# Nanobody substitutions at the surface of a PrtN family protein

The target was a pyocin activator PrtN family protein from Psychrobacter, possibly a single domain of it.

Target sequence: MTDTNTESILIERYQYNPLIPLKLVADDYLPEIKWETLKERARKQDLPFPVVIGGSKNRSTYHVNVKSLARWIDKVSADADKDHLSMQA

Starting nanobody sequence: QVQLVESGGGLVQAGGSLRLSCAASRSDSNFFYMGWYRQAPGKQRELVADIIGNVRIRYADSVKGRFTIARDNAKNTAYLQMNSLKPEDTAVYYCNALEIFDGSEFLWGQGTQVTVSS

Folding the sequences together gives this model.
């Protein structure tokens, strides 16, 4: 329950790559969002985690740093933990 | 504007099963966090299970091995499969969710009653 290190889990899941293709992150964590929408948001830097963009305009590449993804997951979890306490009636 | 609607609650005997569903009122919502909470009379609301995307799942210790959270991306719906129910699971069950682009606040459903008789 409490001993899980998010970064370690992500590193193992993504085969020890520190930069994860955005498509793989999306399939795991943002499955309801269409790929074209994710690319557009990434180009605008309008995702909750930084996206590294490379390649050419005809063949752009999109990657997410594993540490940044871990921070996002931990932040969402912490926000949820705080929010439900505020709903005590 | 967007509302979450729980369904699937009811009365069941101990040892039985129920499946709760939580669906958004708008099909264009982009929820990346969905969670199930419960509140018994006189007690604080507590986390039962939550999920980020399809892969990051947490369970309360009291339900591990008995409950399973899942989501259906095509239906923008979260499910809580509750097996081996005990009288102690009796509570109002609420779902919540957070959108990735449009929301800074968690949205909550109105709740669905689960009653487990001995």
């Amino acid at each position: 329950m409490t001993d899980t290190n998010t970064e370690s889990i992500l590193i193992e899941r993504y085969q020890y790559n520190p930069l994860i293709p955005l498509k793989l992150v999306a399939d795991d964590y943002l499955p309801e969002i269409k790929w074209e929408t994710l690319k557009e948001r990434a180009r605008k830097q309008d995702l909750p985690f930084p996206v590294v963009i490379g390649g050419s305009k005809n063949r752009s590449t999109y990657h997410v740093n594993v540490k940044s993804l871990a921070r996002w997951i931990d932040k969402v979890s912490a926000d949820a933990d705080k929010d439900h306490l505020s709903m005590q009636a | 504007q967007v509302q979450l609607v729980e369904s699937g609650g009811g009365l069941v005997q101990a040892g039985g099963s129920l499946r709760l569903s939580c669906a958004a009122s708008r099909s264009d919502s982009n929820f990346f966090y969905m969670g199930w909470y419960r509140q018994a009379p006189g007690k604080q609301r507590e986390l039962v299970a939550d999920i980020i995307g399809n892969v990051r799942i947490r369970y309360a210790d009291s339900v591990k091995g008995r409950f399973t959270i899942a989501r259906d991306n095509a239906k923008n719906t979260a499910y809580l499969q509750m097996n081996s129910l005990k009288p102690e699971d009796t509570a109002v069950y609420y779902c919540n969710a957070l959108e990735i682009f449009d929301g800074s606040e968690f949205l909550w459903g109105q709740g669905t009653q689960v009653t487990v008789s001995s």

The site combined the target's helical stretch from Trp72 to Gln88, its helical residues Arg13, Asp27 to Tyr29 and Arg41, and loops spanning Leu30 to Ile33 and Asp46 to Pro48. The nanobody approached with all three binding loops (CDRs) and part of its framework.

All structures, and all verdicts on whether binding rose, fell or held, were computed rather than measured. Each mutant was built from and compared with the reference, the best design up to that point. Substitutions always refer to the nanobody, which is numbered sequentially rather than by an antibody scheme.

## Ser29Lys + Asn96Leu

This pair was predicted to be damaging. Nanobody Ser29 had only grazed target Glu32, and Asn96 target Asp83. The mutant could not be placed reliably, which such faint contacts did not explain. The starting design remained the reference.

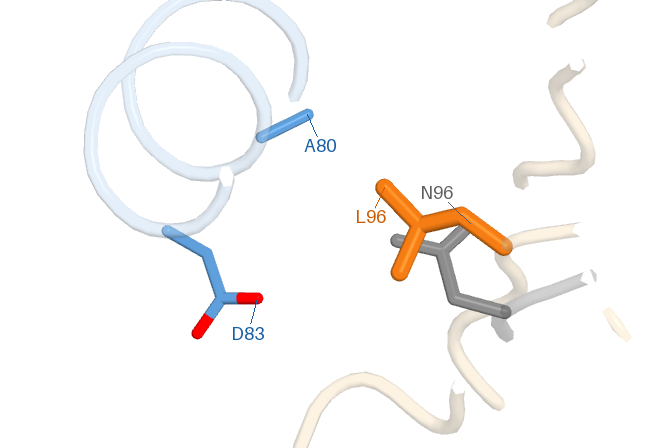
Asn96Leu beside target Ala80 and Asp83, with the old side chain gray, the new one orange and target residues blue. Each close-up shows one of several predicted models, with close polar atoms joined by dashes; the text counts only contacts that most of the models share.

## Ile52Lys + Val55Ile

These CDR2 substitutions were predicted to be severely damaging. Nanobody Ile52 had rested against target Val76, and Val55 against target Asp28 and Tyr29. No dependable binding mode remained. Placing a charge against valine may have been costly, although the extra bulk at position 55 could also have mattered.

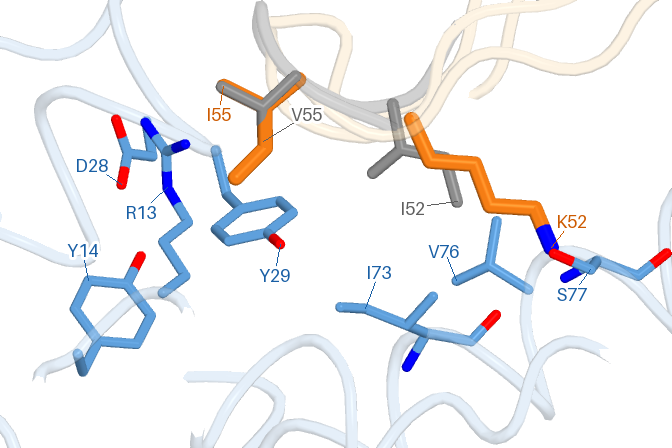
Ile52Lys + Val55Ile overlaid on the reference pose, near target Asp28, Tyr29 and Val76.

## Phe31Asn + Phe32Tyr

The prediction for this CDR1 pair was strongly damaging, with the pose left uncertain. Nanobody Phe31 had skimmed target Glu32, while Phe32 lay against target Trp72 and Val76. Both substitutions added polarity, and tyrosine's hydroxyl may have suited that hydrophobic surface poorly.

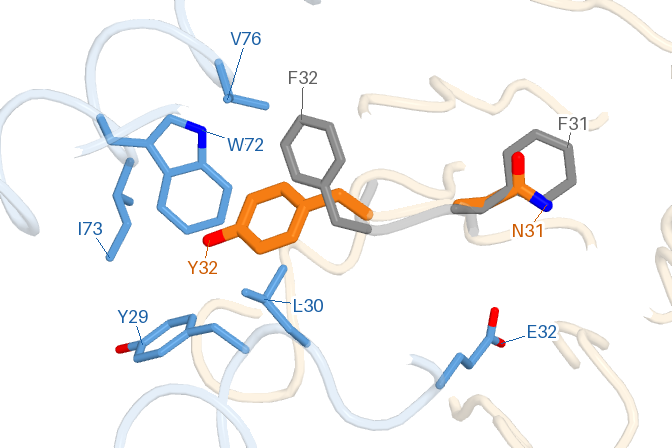
Phe31Asn + Phe32Tyr overlaid on the reference pose, near target Glu32, Trp72 and Val76.

## Ile52Val + Arg58Tyr

Together these were predicted to be highly damaging, and no convincing complex emerged. Valine shortened the side chain facing target Val76, and tyrosine could not reproduce the salt bridge from nanobody Arg58 to target Asp81. Either change could have been responsible.

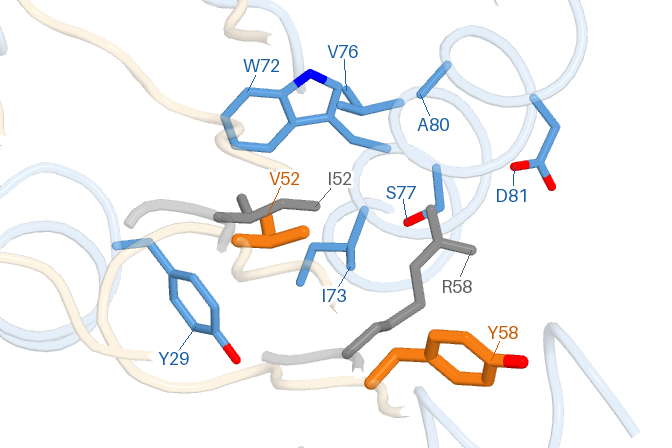
Ile52Val + Arg58Tyr near target Val76 and Asp81.

## Asn30Ile + Ile100Val

This mutant was predicted to be advantageous and became the reference. Nanobody Ile30 met target Ile33 as asparagine had, plausibly offering a better hydrophobic match. The smaller Val100 kept target Leu30 and Ile33 but gave up Pro48.

Elsewhere, nanobody Ile52 reached target Trp72, nanobody Asn54 gained a hydrogen bond to the target's Asp27 backbone, and nanobody Phe101 lost target Leu47. Neither substitution could be credited alone.

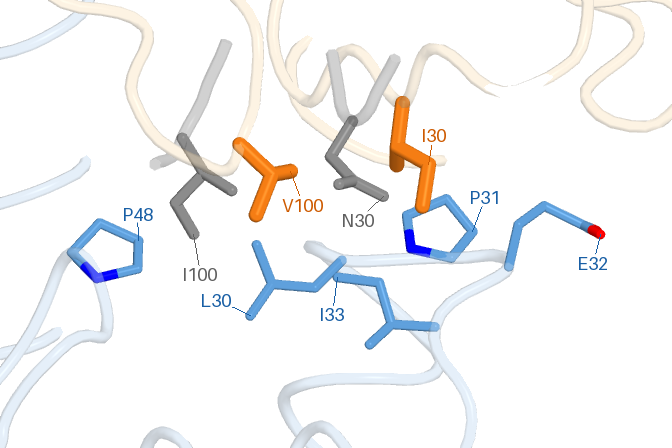
Asn30Ile + Ile100Val near target Leu30, Ile33 and Pro48.

## Asn54Val + Arg56Leu

The combination was predicted to be severely damaging. Nanobody Asn54 had hydrogen-bonded to the backbone of target Asp27 and Asp28 and touched Pro31. Nanobody Arg56 had leaned on target Ile73 and hydrogen-bonded to Ser77. Neither replacement could form side-chain hydrogen bonds, a possible reason why no reliable pose was found.

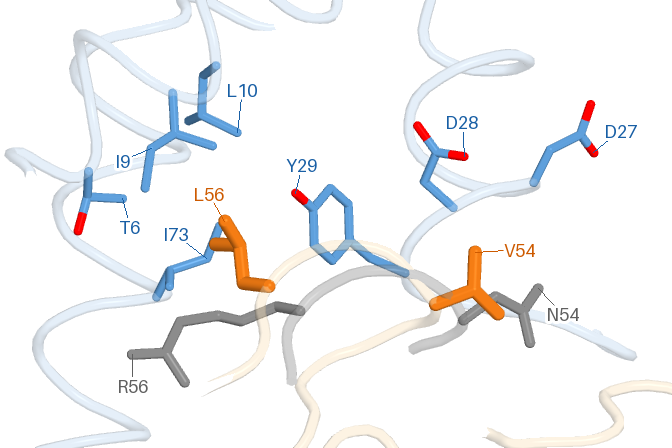
Asn54Val + Arg56Leu near target Asp27, Asp28 and Ile73.

## Tyr33Ile + Arg58Thr

A strongly damaging effect was predicted, with no settled binding mode. Nanobody Tyr33 had covered target Val76 and Ala80, while Arg58 touched target Ser77 and paired with Asp81. Isoleucine lacked the broad ring and threonine the reach and charge, so both contacts may have suffered.

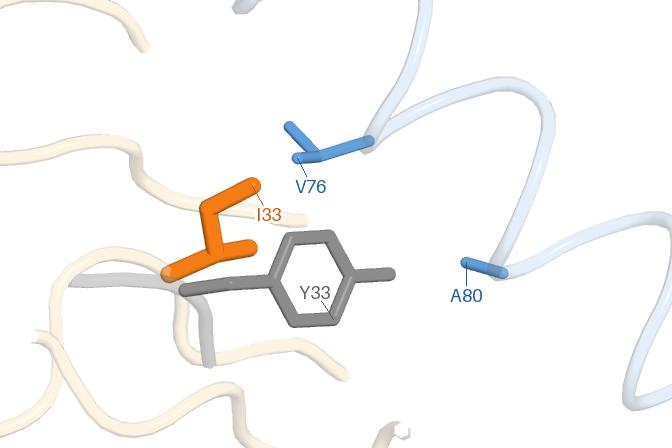
Tyr33Ile beside target Val76 and Ala80.

## Ile52Asp + Val55Gly + Phe101Leu

This trio was predicted to be highly damaging, leaving the nanobody's placement unresolved. Aspartate put a charge where nanobody Ile52 had met target Trp72, Ile73 and Val76. Glycine removed the side chain touching target Arg13, Asp28 and Tyr29, and leucine replaced the ring against target Ile33 and Arg41. Each plausibly weakened packing.

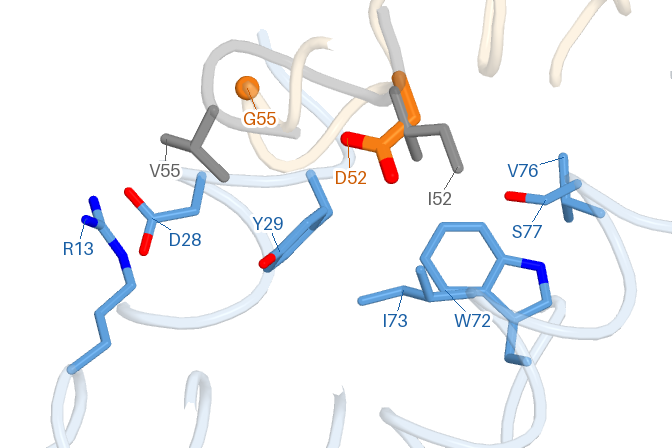
Ile52Asp + Val55Gly overlaid on the reference pose, near target Tyr29, Trp72, Ile73 and Val76.

## Tyr33Ile + Phe101Gln

The pair was predicted to be severely damaging and gave no trustworthy pose. It removed the rings facing target Val76 and Ala80 on one side and target Ile33 and Arg41 on the other. Polar glutamine was probably a poor partner for that isoleucine.

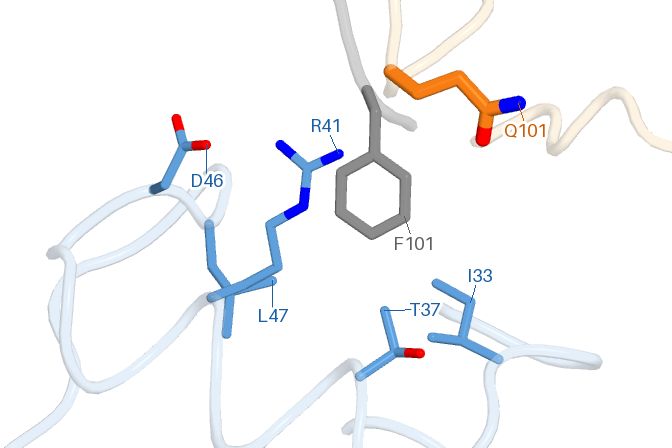
Phe101Gln overlaid on the reference pose, near target Ile33, Arg41 and Leu47.

## Ile30Ser + Phe32Ile + Arg56Gln

These substitutions were predicted to be damaging. Nanobody Ser30 only brushed target Glu32 and Ile33, and nanobody Ile32 kept target Trp72 but lost Val76. Nanobody Gln56 stayed against target Ile73, switching its hydrogen bond from Ser77 to Tyr29. Nanobody Asn54 also lost its bond to target Asp27. Thinner hydrophobic contact at position 30 may have contributed.

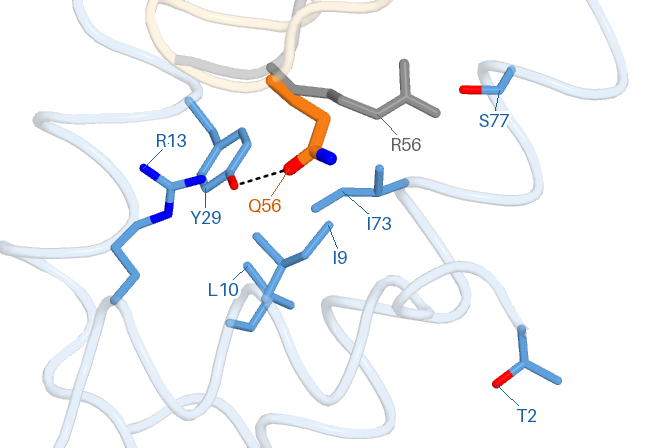
Arg56Gln among target Tyr29, Ile73 and Ser77.

## Tyr33Trp + Phe101Tyr + Phe106Met

The prediction was strongly damaging, without a credible complex. The nanobody rings facing target Val76 and Ile33 stayed aromatic but grew, while flexible methionine replaced the ring lying along target Asp79, Ala80 and Asp83. Shape may therefore have mattered beyond aromatic character.

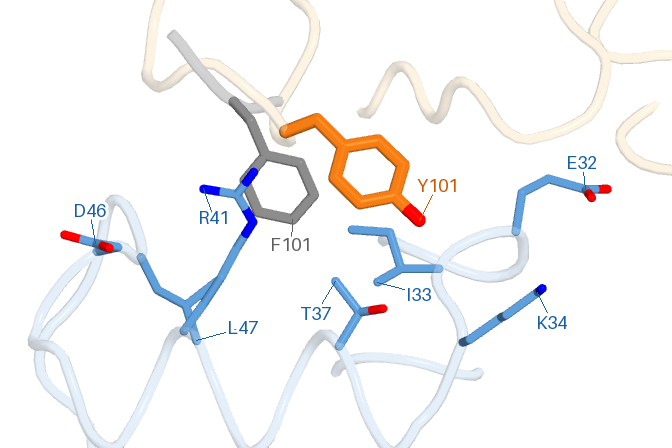
Phe101Tyr near target Ile33, Arg41 and Leu47.

## Arg56Thr + Gly103Ser

This pair was predicted to be advantageous and was carried forward as the reference. Nanobody Thr56 gave up arginine's contacts with target Ile73 and Ser77 and hydrogen-bonded to target Tyr29. Glutamine had also made that bond, so it did not guarantee a gain; threonine's shorter, less flexible side chain may have helped. Nanobody position 103 had no persistent target contact before or after, though an indirect effect remained possible.

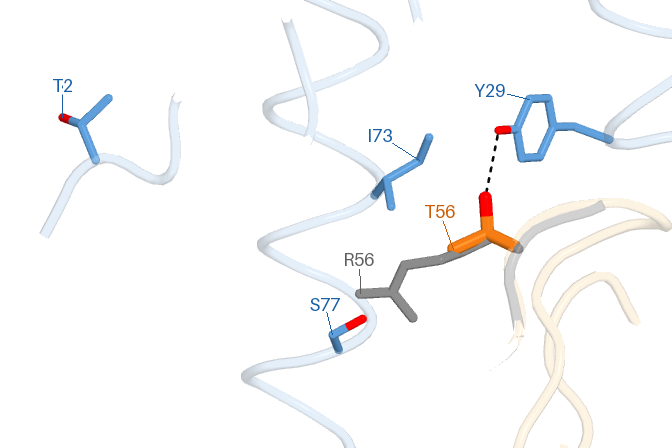
Arg56Thr among target Tyr29, Ile73 and Ser77.

## Tyr33Asn + Gly53Leu

These were predicted to be highly damaging, and the pose became uncertain. Asparagine removed the ring over target Val76 and Ala80. Nanobody Gly53 had sat just within reach of target Asp28 and Tyr29, where leucine may have crowded the interface or strained the loop.

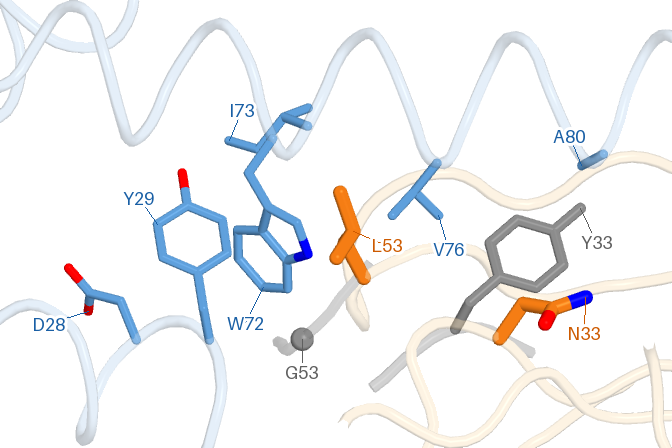
Tyr33Asn + Gly53Leu near target Asp28, Tyr29, Val76 and Ala80.

## Ile30Met + Ile52Val

Although conservative, this pair was predicted to be damaging. Nanobody Met30 preserved the contacts with target Glu32 and Ile33. Nanobody Val52 retained target Tyr29, Trp72 and Ile73 but no longer reached Val76, suggesting that isoleucine's extra carbon filled useful space. Nanobody Thr56 gained contact with target Ile73, evidently without compensating.

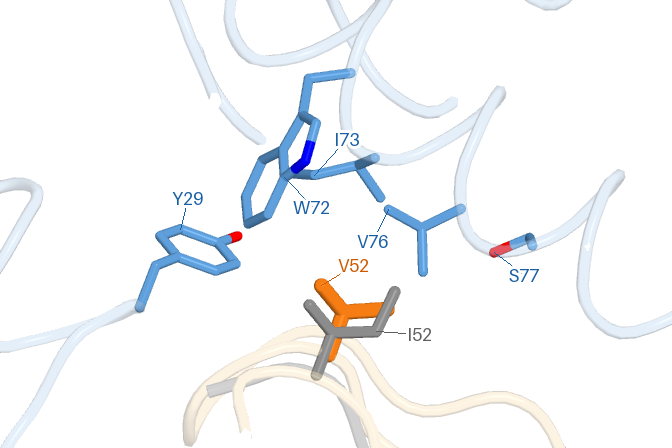
Ile52Val among target Tyr29, Trp72, Ile73 and Val76.

## Val55Gly + Phe101Trp

The mutant was predicted to be severely damaging. Nanobody Gly55 made a backbone hydrogen bond with target Asp28 but lost valine's packing against target Arg13, Asp28 and Tyr29. Nanobody Trp101 added target Thr37 and Leu47 to Ile33 and Arg41, while nanobody Trp108 lost target His84. The larger ring's wider reach apparently could not offset the losses, or itself disturbed the fit.

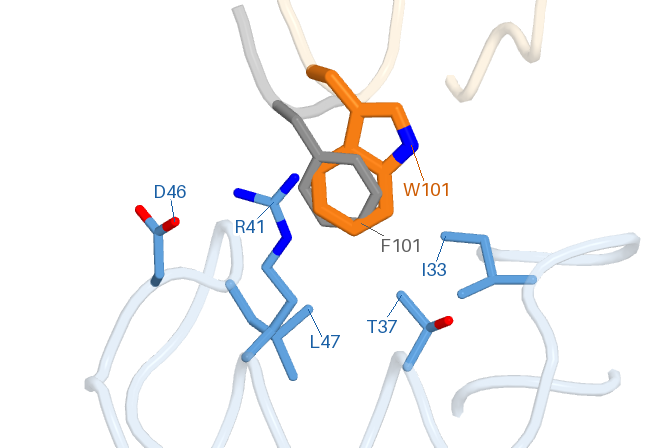
Phe101Trp among target Ile33, Thr37, Arg41 and Leu47.

## Tyr33Asn + Phe106Trp

A strongly damaging result was predicted, with no reliable placement. Nanobody Tyr33 and Phe106 had both bordered target Ala80, and one shrank while the other grew. Every mutant lacking Tyr33 had fared this way, implicating that ring and leaving the effect of Phe106Trp unclear.

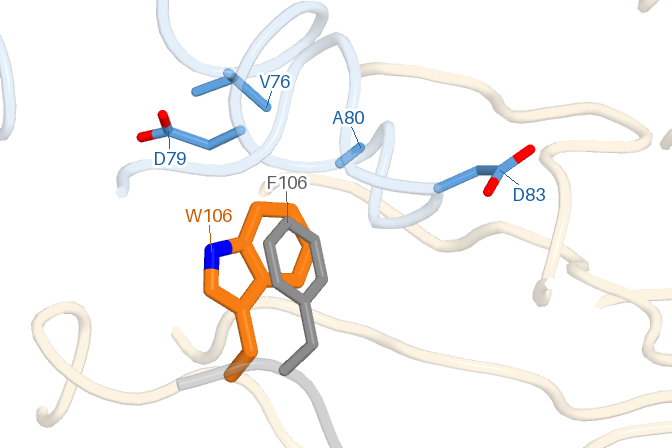
Phe106Trp beside target Asp79, Ala80 and Asp83.

## Phe32Ala + Asn54Ile + Glu99Pro

This combination was predicted to be advantageous and became the reference. Nanobody Ala32 kept target Trp72 but lost Val76. Nanobody Ile54 gave up target Asp27 and Pro31, retained the backbone hydrogen bond with Asp28 and nestled against that residue. Nanobody position 99 had no lasting target contact with either side chain.

Nanobody Phe101 regained target Leu47, while Arg58 lost target Ser77 and Val100 lost target Ile33. These shifts did not readily explain the gain; proline may have stiffened CDR3. The result also suggested that losing asparagine had not, by itself, undermined Asn54Val + Arg56Leu.

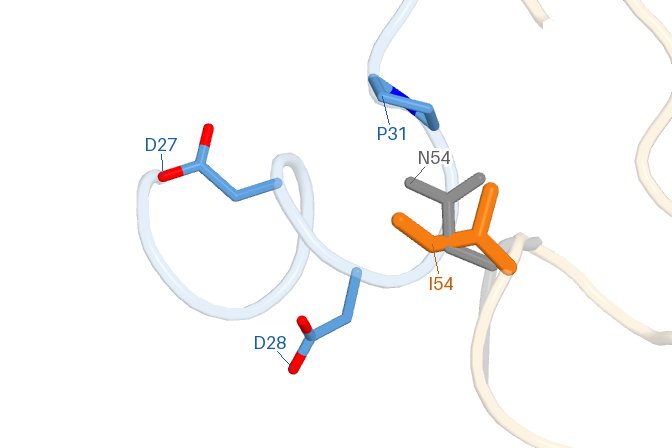
Asn54Ile near target Asp27, Asp28 and Pro31.

## The resulting design

The best design carried Asn30Ile + Phe32Ala + Asn54Ile + Arg56Thr + Glu99Pro + Ile100Val + Gly103Ser. It was predicted to be far better than the start, with a confidently modelled interface.

Final nanobody sequence: QVQLVESGGGLVQAGGSLRLSCAASRSDSIFAYMGWYRQAPGKQRELVADIIGIVTIRYADSVKGRFTIARDNAKNTAYLQMNSLKPEDTAVYYCNALPVFDSSEFLWGQGTQVTVSS

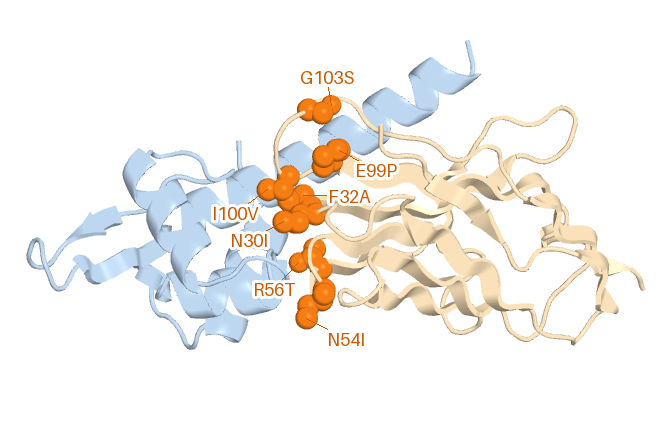
The whole final complex, with the target pale blue, the nanobody pale orange and side chains differing from the start as orange spheres.

## What this target wanted from a binder

The predictions favored close-fitting nonpolar side chains: nanobody Tyr33 over target Val76 and Ala80, Ile52 among target Tyr29, Trp72, Ile73 and Val76, and Val55 against target Arg13, Asp28 and Tyr29. Nanobody Ile30 and Phe101 covered the target's Ile33, and Phe106 lay along the target helix at Ala80.

The favored polar contacts joined nanobody Arg58 to target Asp81, the small Thr56 to target Tyr29, and the backbone at position 54 to target Asp28. Framework contacts, including nanobody Trp108 with target Asp83, persisted but were never varied. Nanobody positions 32, 54 and 100 accepted alanine, isoleucine and valine, respectively.

Because substitutions always came in groups, these preferences remained inferences. The predictions argued against replacing the nanobody's Tyr33 or Phe101, even with other aromatics, shortening or charging position 52, stripping position 55 to glycine, and giving up the Arg58 salt bridge.